# Nanobody design against stage V sporulation protein S

Target, bacterial stage V sporulation protein S: MEVLKVSAQSQPKMVAGALAAILRGKSTAELQAVGAAAVNQAIKAIAITRGFVAPNGIDIVTVPAFSSINIDGEERTAIKFLVEPR

Starting nanobody: EVQLLESGGGEVQPGGSLRLSCAASGFTFSDYIMSWYRQAPGKQREWVSVIFKSGATSYAESVKGRFTISRDNAKNTLYLQMSSLRAEDTAVYYCAKSVIFDPLGGIDYWGQGTLVTVKP

In silico complex, binder last:
Amino acid sequence: MEVLKVSAQSQPKMVAGALAAILRGKSTAELQAVGAAAVNQAIKAIAITRGFVAPNGIDIVTVPAFSSINIDGEERTAIKFLVEPR
Amino acid sequence: EVQLLESGGGEVQPGGSLRLSCAASGFTFSDYIMSWYRQAPGKQREWVSVIFKSGATSYAESVKGRFTISRDNAKNTLYLQMSSLRAEDTAVYYCAKSVIFDPLGGIDYWGQGTLVTVKP
């Protein structure tokens, strides 16, 4: 499983490109997002990824969950998105 | 001790090719995501390419179709094959290792860099 961090400044299309490459390689991925703007970029990236992988016959689902992550030595609450083929 | 040692940089004419290498030691190479970044004079460091543990690859739009990232886990070496080089590719290129892919930051360790100059 590969882990991708998404921030407010992330470009959804670039994140989607990485996510699509992982899915085409028959792996799963988890997106980690802290804060509303990052969550927005993560969801946009997942939506774009559906278009990128549809020609490969891959259909994807995502499962959001709360997570704790360590940023600069401090524990923070994040949302993680597990992305996998169905 | 973690070490990342880039090599293969140099001067090249527009349209030319170079192959960069990054020799890694001090960690289990196959357990990490490996990336190339670059920093042009007066600019911020920018992501170029990533190769995941699975072998999956992704590229910045500006280099897609011209650069190829690869890894040889048996030799603990990361590569960047650059072709169709342009003046805007002039930069110091850095090898990076990470656990999480975050092109805007979150890199565990950086190499010292290797200079690529594309002459006008």

The site combines the target's N-terminal strand, Glu2 to Lys5, with a largely hydrophobic helix face running from Met14 to Ile22. In the starting binder, Phe101 of CDR3 forms backbone hydrogen bonds with target Val3 and Lys5, while Phe52 of CDR2 lies against target Glu2, Ala18 and Ile22. Numbering is sequential along each chain and follows no antibody scheme.

All structures and binding outcomes here are computed, and none has been checked by experiment. Each variant is built on the best design so far, called the incumbent.

## 1. Gly106Asp

If you make Gly106Asp in this binder, predicted binding goes up. Neither residue at this CDR3 position holds a steady contact with the target, and binder Asp102 loses its salt bridge to target Lys5, so the contacts do not explain the gain. The variant becomes the incumbent.

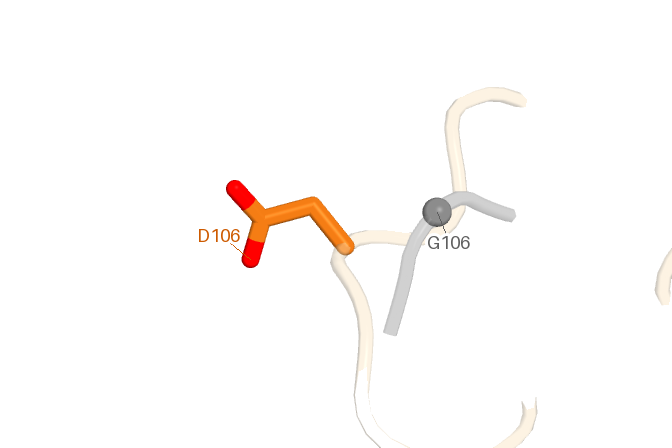
Gly106Asp, with the old side chain in gray and the new in orange; target residues, blue in close-ups, are too distant to appear here. Here and below, any dashes link polar atoms that lie close in one sampled model; a bond that most other predictions lack is treated as absent in the text.

## 2. Ser58Gln and Phe101Tyr

In short, the prediction for Ser58Gln with Phe101Tyr is far worse. In CDR2, Gln58 still touches target Ala18 and adds a hydrogen bond to the backbone of target Met14. Tyr101 retains the strand pairing but gives up target Met14, which binder Pro103 now touches. The added polar groups may suit this hydrophobic face poorly, though their effects cannot be separated.

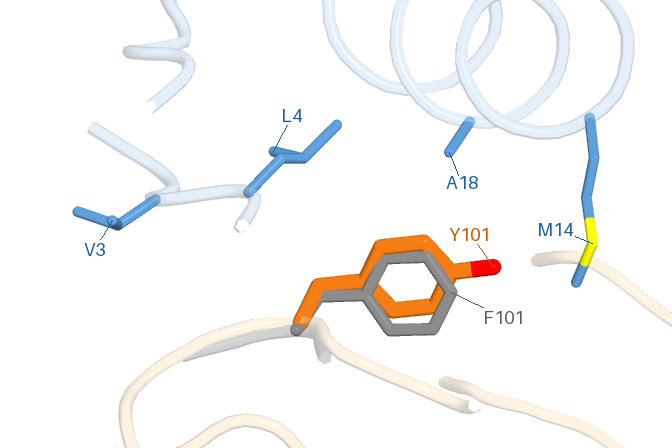
Phe101Tyr beside target Val3, Leu4, Met14 and Ala18.

## 3. Ser58Asn and Leu104Gly

Ser58Asn with Leu104Gly versus the incumbent: a large predicted advantage to the incumbent. Asn58 meets target Ala18 as serine does, while Gly104 in CDR3 loses leucine's contact with target Gln9. Binder Asp102 regains its salt bridge to target Lys5. Glycine may also loosen the loop, but either change could be responsible.

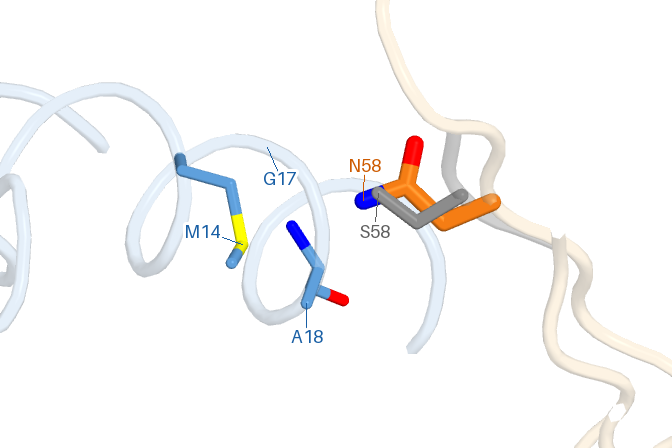
Ser58Asn beside target Met14, Gly17 and Ala18.

## 4. Ile33Leu

The binder carrying Ile33Leu roughly matches the incumbent in predicted binding. Ile33 in CDR1 only grazes target Glu2 and Val3, and leucine makes no lasting contact, suggesting that this light touch contributes little. Ile33 stays.

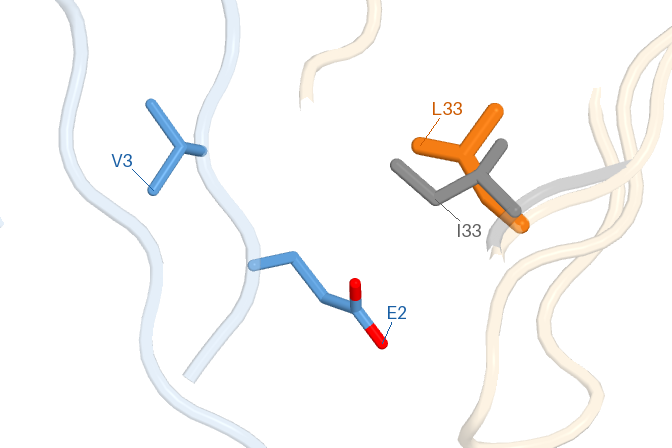
Ile33Leu near target Glu2 and Val3.

## 5. Ile33Val

The computed effect of Ile33Val on binding is strongly unfavorable. Valine brushes only target Glu2, and binder Phe101 loses target Ala18. Yet binder Ser54, Ile100 and Asp102 gain interactions with target Glu2, Leu4 and Lys5, respectively, so the contacts give no clear explanation. Since leucine is tolerated, bulk at position 33 may support the neighboring loops.

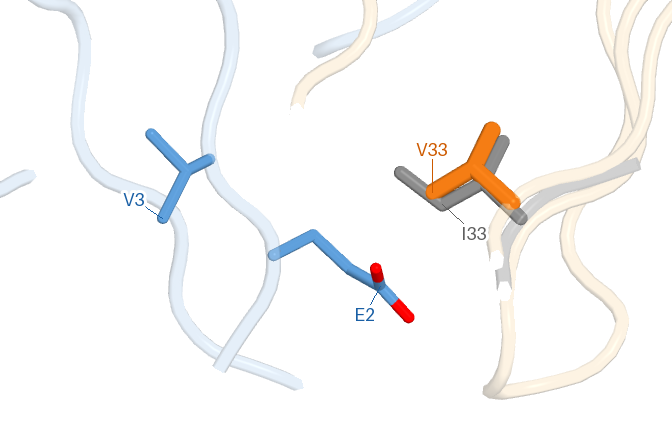
Ile33Val near target Glu2 and Val3.

## 6. Asp31Ser and Ser58Phe

After Asp31Ser and Ser58Phe, the binder is predicted to hold the target more tightly than the incumbent does. Where Ser58 reaches only target Ala18, Phe58 covers Met14, Gly17 and Ala18. Binder Lys53 gains a hydrogen bond to the backbone of target Met1, and Pro103 meets target Met14, while Phe52 and Ala56 lose their packing against target Ala18 and Ala21, respectively.

Glycine and alanine leave room on a helix for a flat ring, and position 31 in CDR1 has no stable contact before or after. Phe58 is thus a plausible cause, but it is not tested alone. Both changes carry forward.

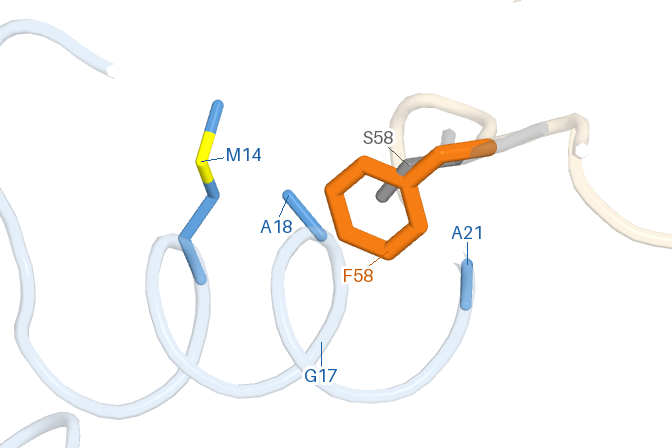
Ser58Phe beside target Met14, Gly17, Ala18 and Ala21.

## 7. Lys53Asn and Phe58Gln

If you make Lys53Asn and Phe58Gln, predicted binding drops sharply. The variant cannot be placed reliably on the target. These CDR2 changes remove both the lysine that hydrogen-bonds with target Met1 and Glu2 and the ring that covers the helix, and either loss could matter.

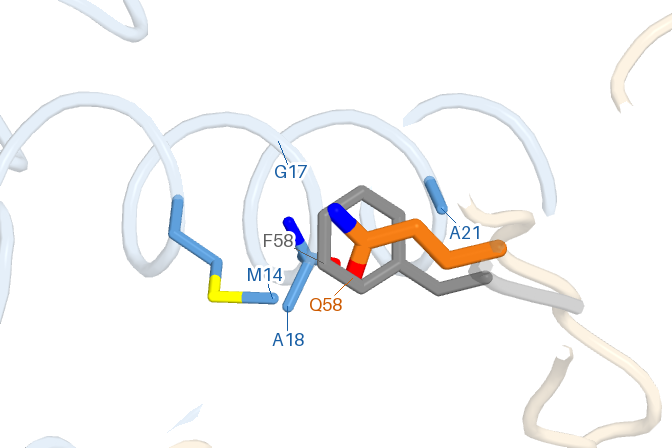
Phe58Gln with target Met14, Gly17, Ala18 and Ala21.

## 8. Val99Ser

Summed up briefly, Val99Ser is predicted to be much worse. Val99 in CDR3 only skims target Val3, yet with serine no dependable binding arrangement emerges. A hydrophobic, beta-branched residue may help keep this stretch extended for pairing with the target strand.

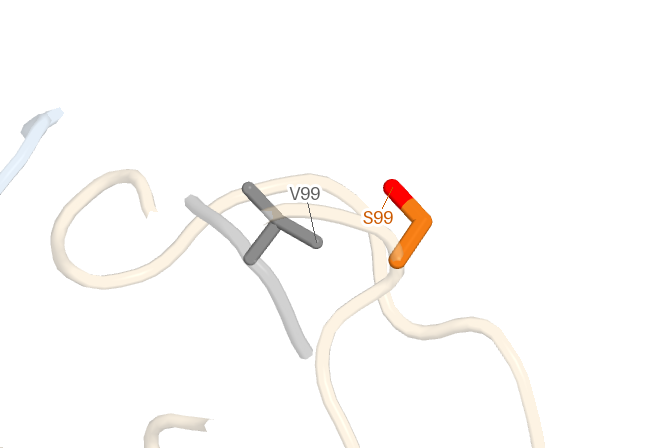
Val99Ser laid onto the incumbent's pose, with no target residue close enough to draw.

## 9. Phe52Asn

Phe52Asn versus the incumbent: the prediction heavily favors the incumbent. Phe52 spans target Glu2 and Ile22, linking strand and helix, whereas the variant's position on the target is uncertain. A small polar amide probably cannot fill the space the ring occupies.

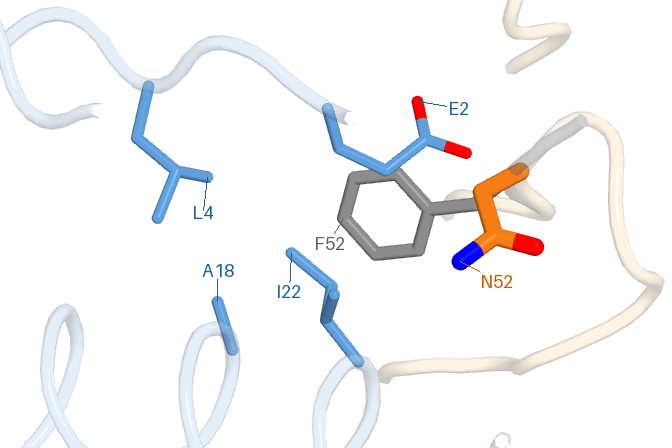
Phe52Asn laid onto the incumbent's pose, with target Glu2, Leu4, Ala18 and Ile22.

## 10. Ile100Leu

With Ile100Leu, the binder is expected to perform about as well as the incumbent. Both side chains rest against target Val3 and Lys5, so this CDR3 position appears to accept either shape of the same aliphatic bulk. Ile100 is retained.

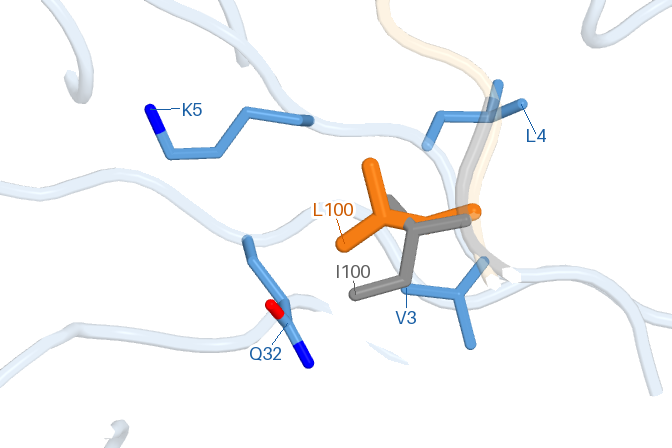
Ile100Leu beside target Val3, Leu4, Lys5 and Gln32.

## 11. Ala56Tyr

For Ala56Tyr, the modelled effect on binding is very unfavorable. Ala56 in CDR2 lightly touches target Ala21 and Ile22, while tyrosine extends across Ala21, Arg24 and Gly25. Binder Ile100 gains target Leu4, but Ser54 loses its backbone hydrogen bond to target Glu2. The large ring may shift CDR2 at a cost that the extra packing does not repay.

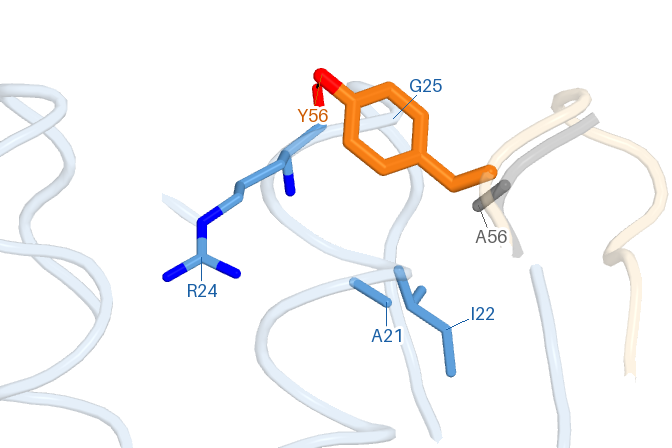
Ala56Tyr beside target Ala21, Ile22, Arg24 and Gly25.

## 12. Val99Ile

After Val99Ile, the binder is predicted to hold on about as tightly as the incumbent. Isoleucine has the same marginal contact with target Val3. Unlike serine, it preserves hydrophobicity and beta-branching, which fits a role in shaping the loop. Val99 stays.

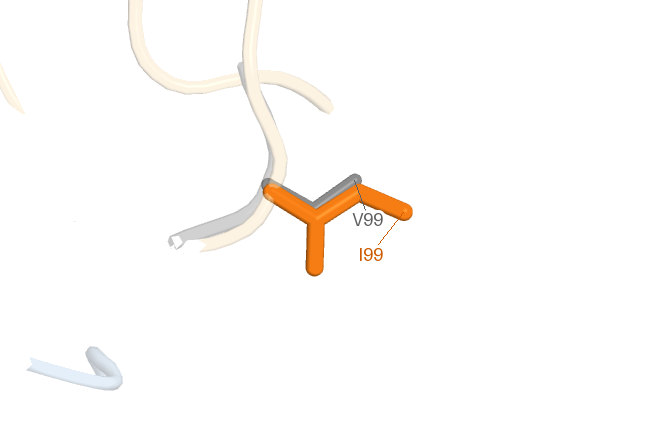
Val99Ile, with no target residue near enough to appear.

## 13. Pro103Phe

If you make Pro103Phe, computed binding goes up. Proline at this CDR3 position touches only target Met14, whereas phenylalanine reaches Met14, Val15 and Ala18, probably burying more of the hydrophobic helix face. Binder Ile100 gains target Leu4 and Asp106 forms a salt bridge with target Lys5, although Phe101 loses target Ala18. This variant becomes the incumbent.

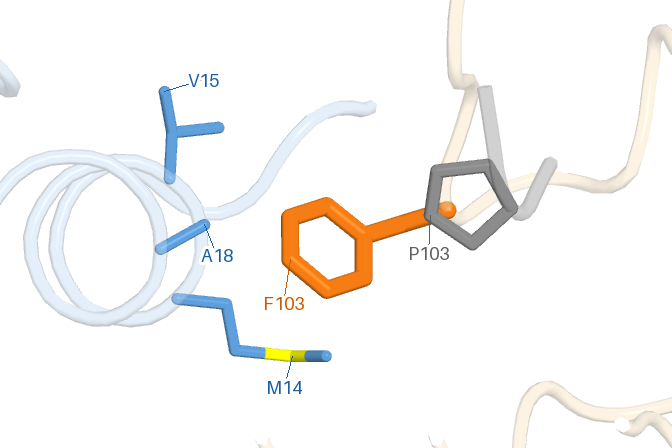
Pro103Phe beside target Met14, Val15 and Ala18.

## 14. Asp102Arg

The short verdict on Asp102Arg is far worse predicted binding. Asp102 in CDR3 lies against target Lys5, and with arginine the complex can no longer be modelled with confidence. Placing a positive charge beside that lysine is a likely problem, and the greater length may be another.

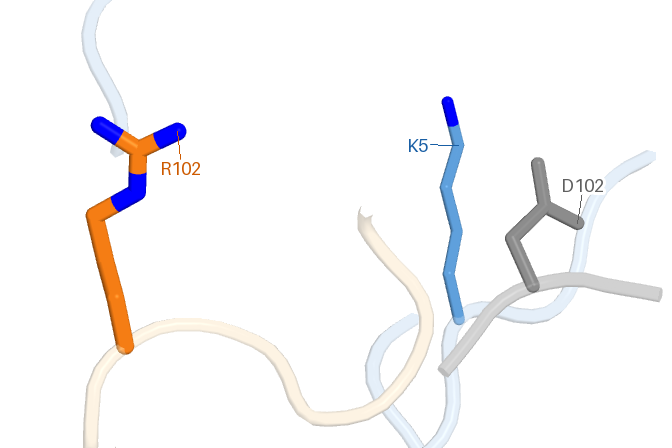
Asp102Arg laid onto the incumbent's pose, with target Lys5.

## 15. Phe52Tyr

Phe52Tyr versus the incumbent: a wide predicted advantage to the incumbent. Phe52 sits against target Glu2, Ala18 and Ile22, while the variant has no trustworthy placement. Only a hydroxyl is added, suggesting that this spot lacks either room or a hydrogen-bond partner for it.

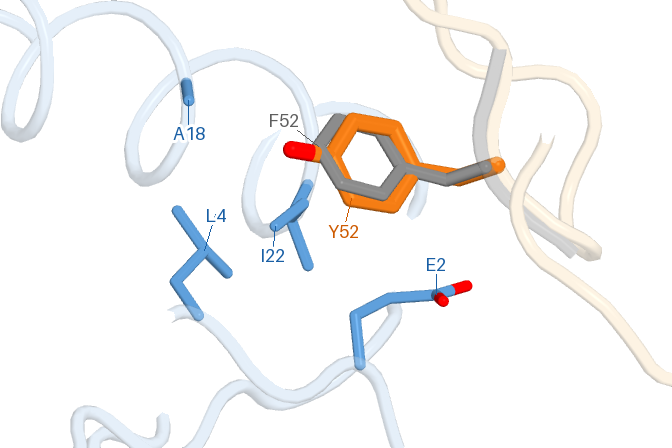
Phe52Tyr laid onto the incumbent's pose, with target Glu2, Leu4, Ala18 and Ile22.

## 16. Phe52Trp

The binder carrying Phe52Trp falls far short of the incumbent in predicted binding. Tryptophan keeps target Glu2, Ala18 and Ile22 and adds Leu4, so lost contacts cannot explain the result. Together with asparagine and tyrosine, it suggests a space closely matched to phenylalanine.

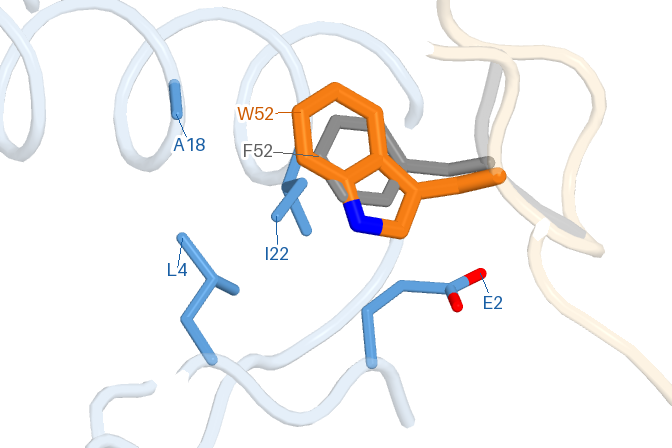
Phe52Trp beside target Glu2, Leu4, Ala18 and Ile22.

## 17. Phe101Met

The predicted effect of Phe101Met is strongly unfavorable. Phe101 pairs with target Val3 and Lys5 through its backbone, which methionine could do in principle, yet no reliable complex results. The rigid ring may brace CDR3 in a way that a flexible side chain cannot.

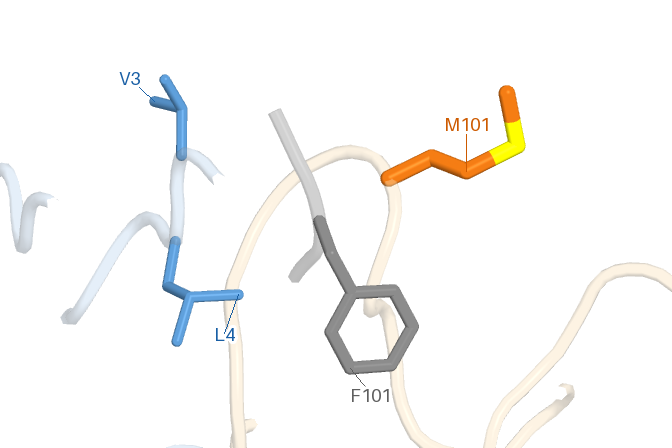
Phe101Met laid onto the incumbent's pose, with target Val3 and Leu4.

## The resulting design

The best design overall: EVQLLESGGGEVQPGGSLRLSCAASGFTFSSYIMSWYRQAPGKQREWVSVIFKSGATFYAESVKGRFTISRDNAKNTLYLQMSSLRAEDTAVYYCAKSVIFDFLGDIDYWGQGTLVTVKP

It carries Asp31Ser, Ser58Phe, Pro103Phe and Gly106Asp. Its interface is modelled with confidence, and its predicted binding is far better than that of the starting nanobody.

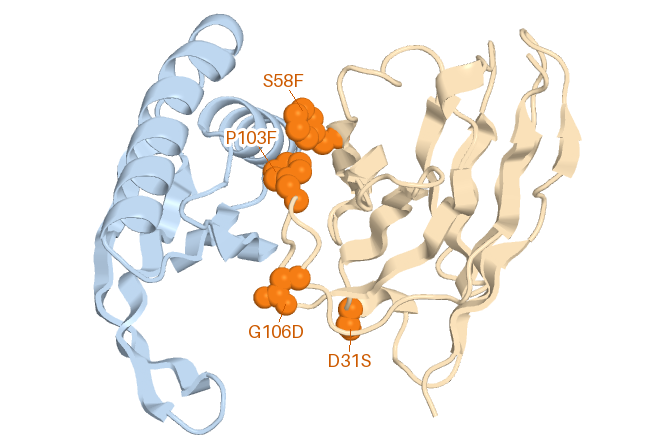
The final complex, with the target in pale blue, the binder in pale orange and the side chains that differ from the start as orange spheres.

## What this target wants

Along the target strand, the predictions favor backbone pairing from binder Phe101 to target Val3 and Lys5, with binder Lys53 and Ser54 hydrogen-bonding to the target's N-terminal end. Near target Lys5 they favor acidic side chains, here Asp102 and Asp106.

On the target helix, they favor hydrophobic rings: phenylalanine at binder positions 52, 58 and 103, alongside framework Trp47 against target Met14. The support for Phe58 comes only from paired changes. Aliphatic positions allow some latitude, with isoleucine or leucine at binder positions 33 and 100, and valine or isoleucine at 99.

The predictions argue against replacing binder Phe52 or Phe101, shrinking Ile33, or placing serine at 99, tyrosine at 56 or arginine at 102. Added contacts alone do not ensure better predicted binding, and residues that hardly meet the target can still matter greatly.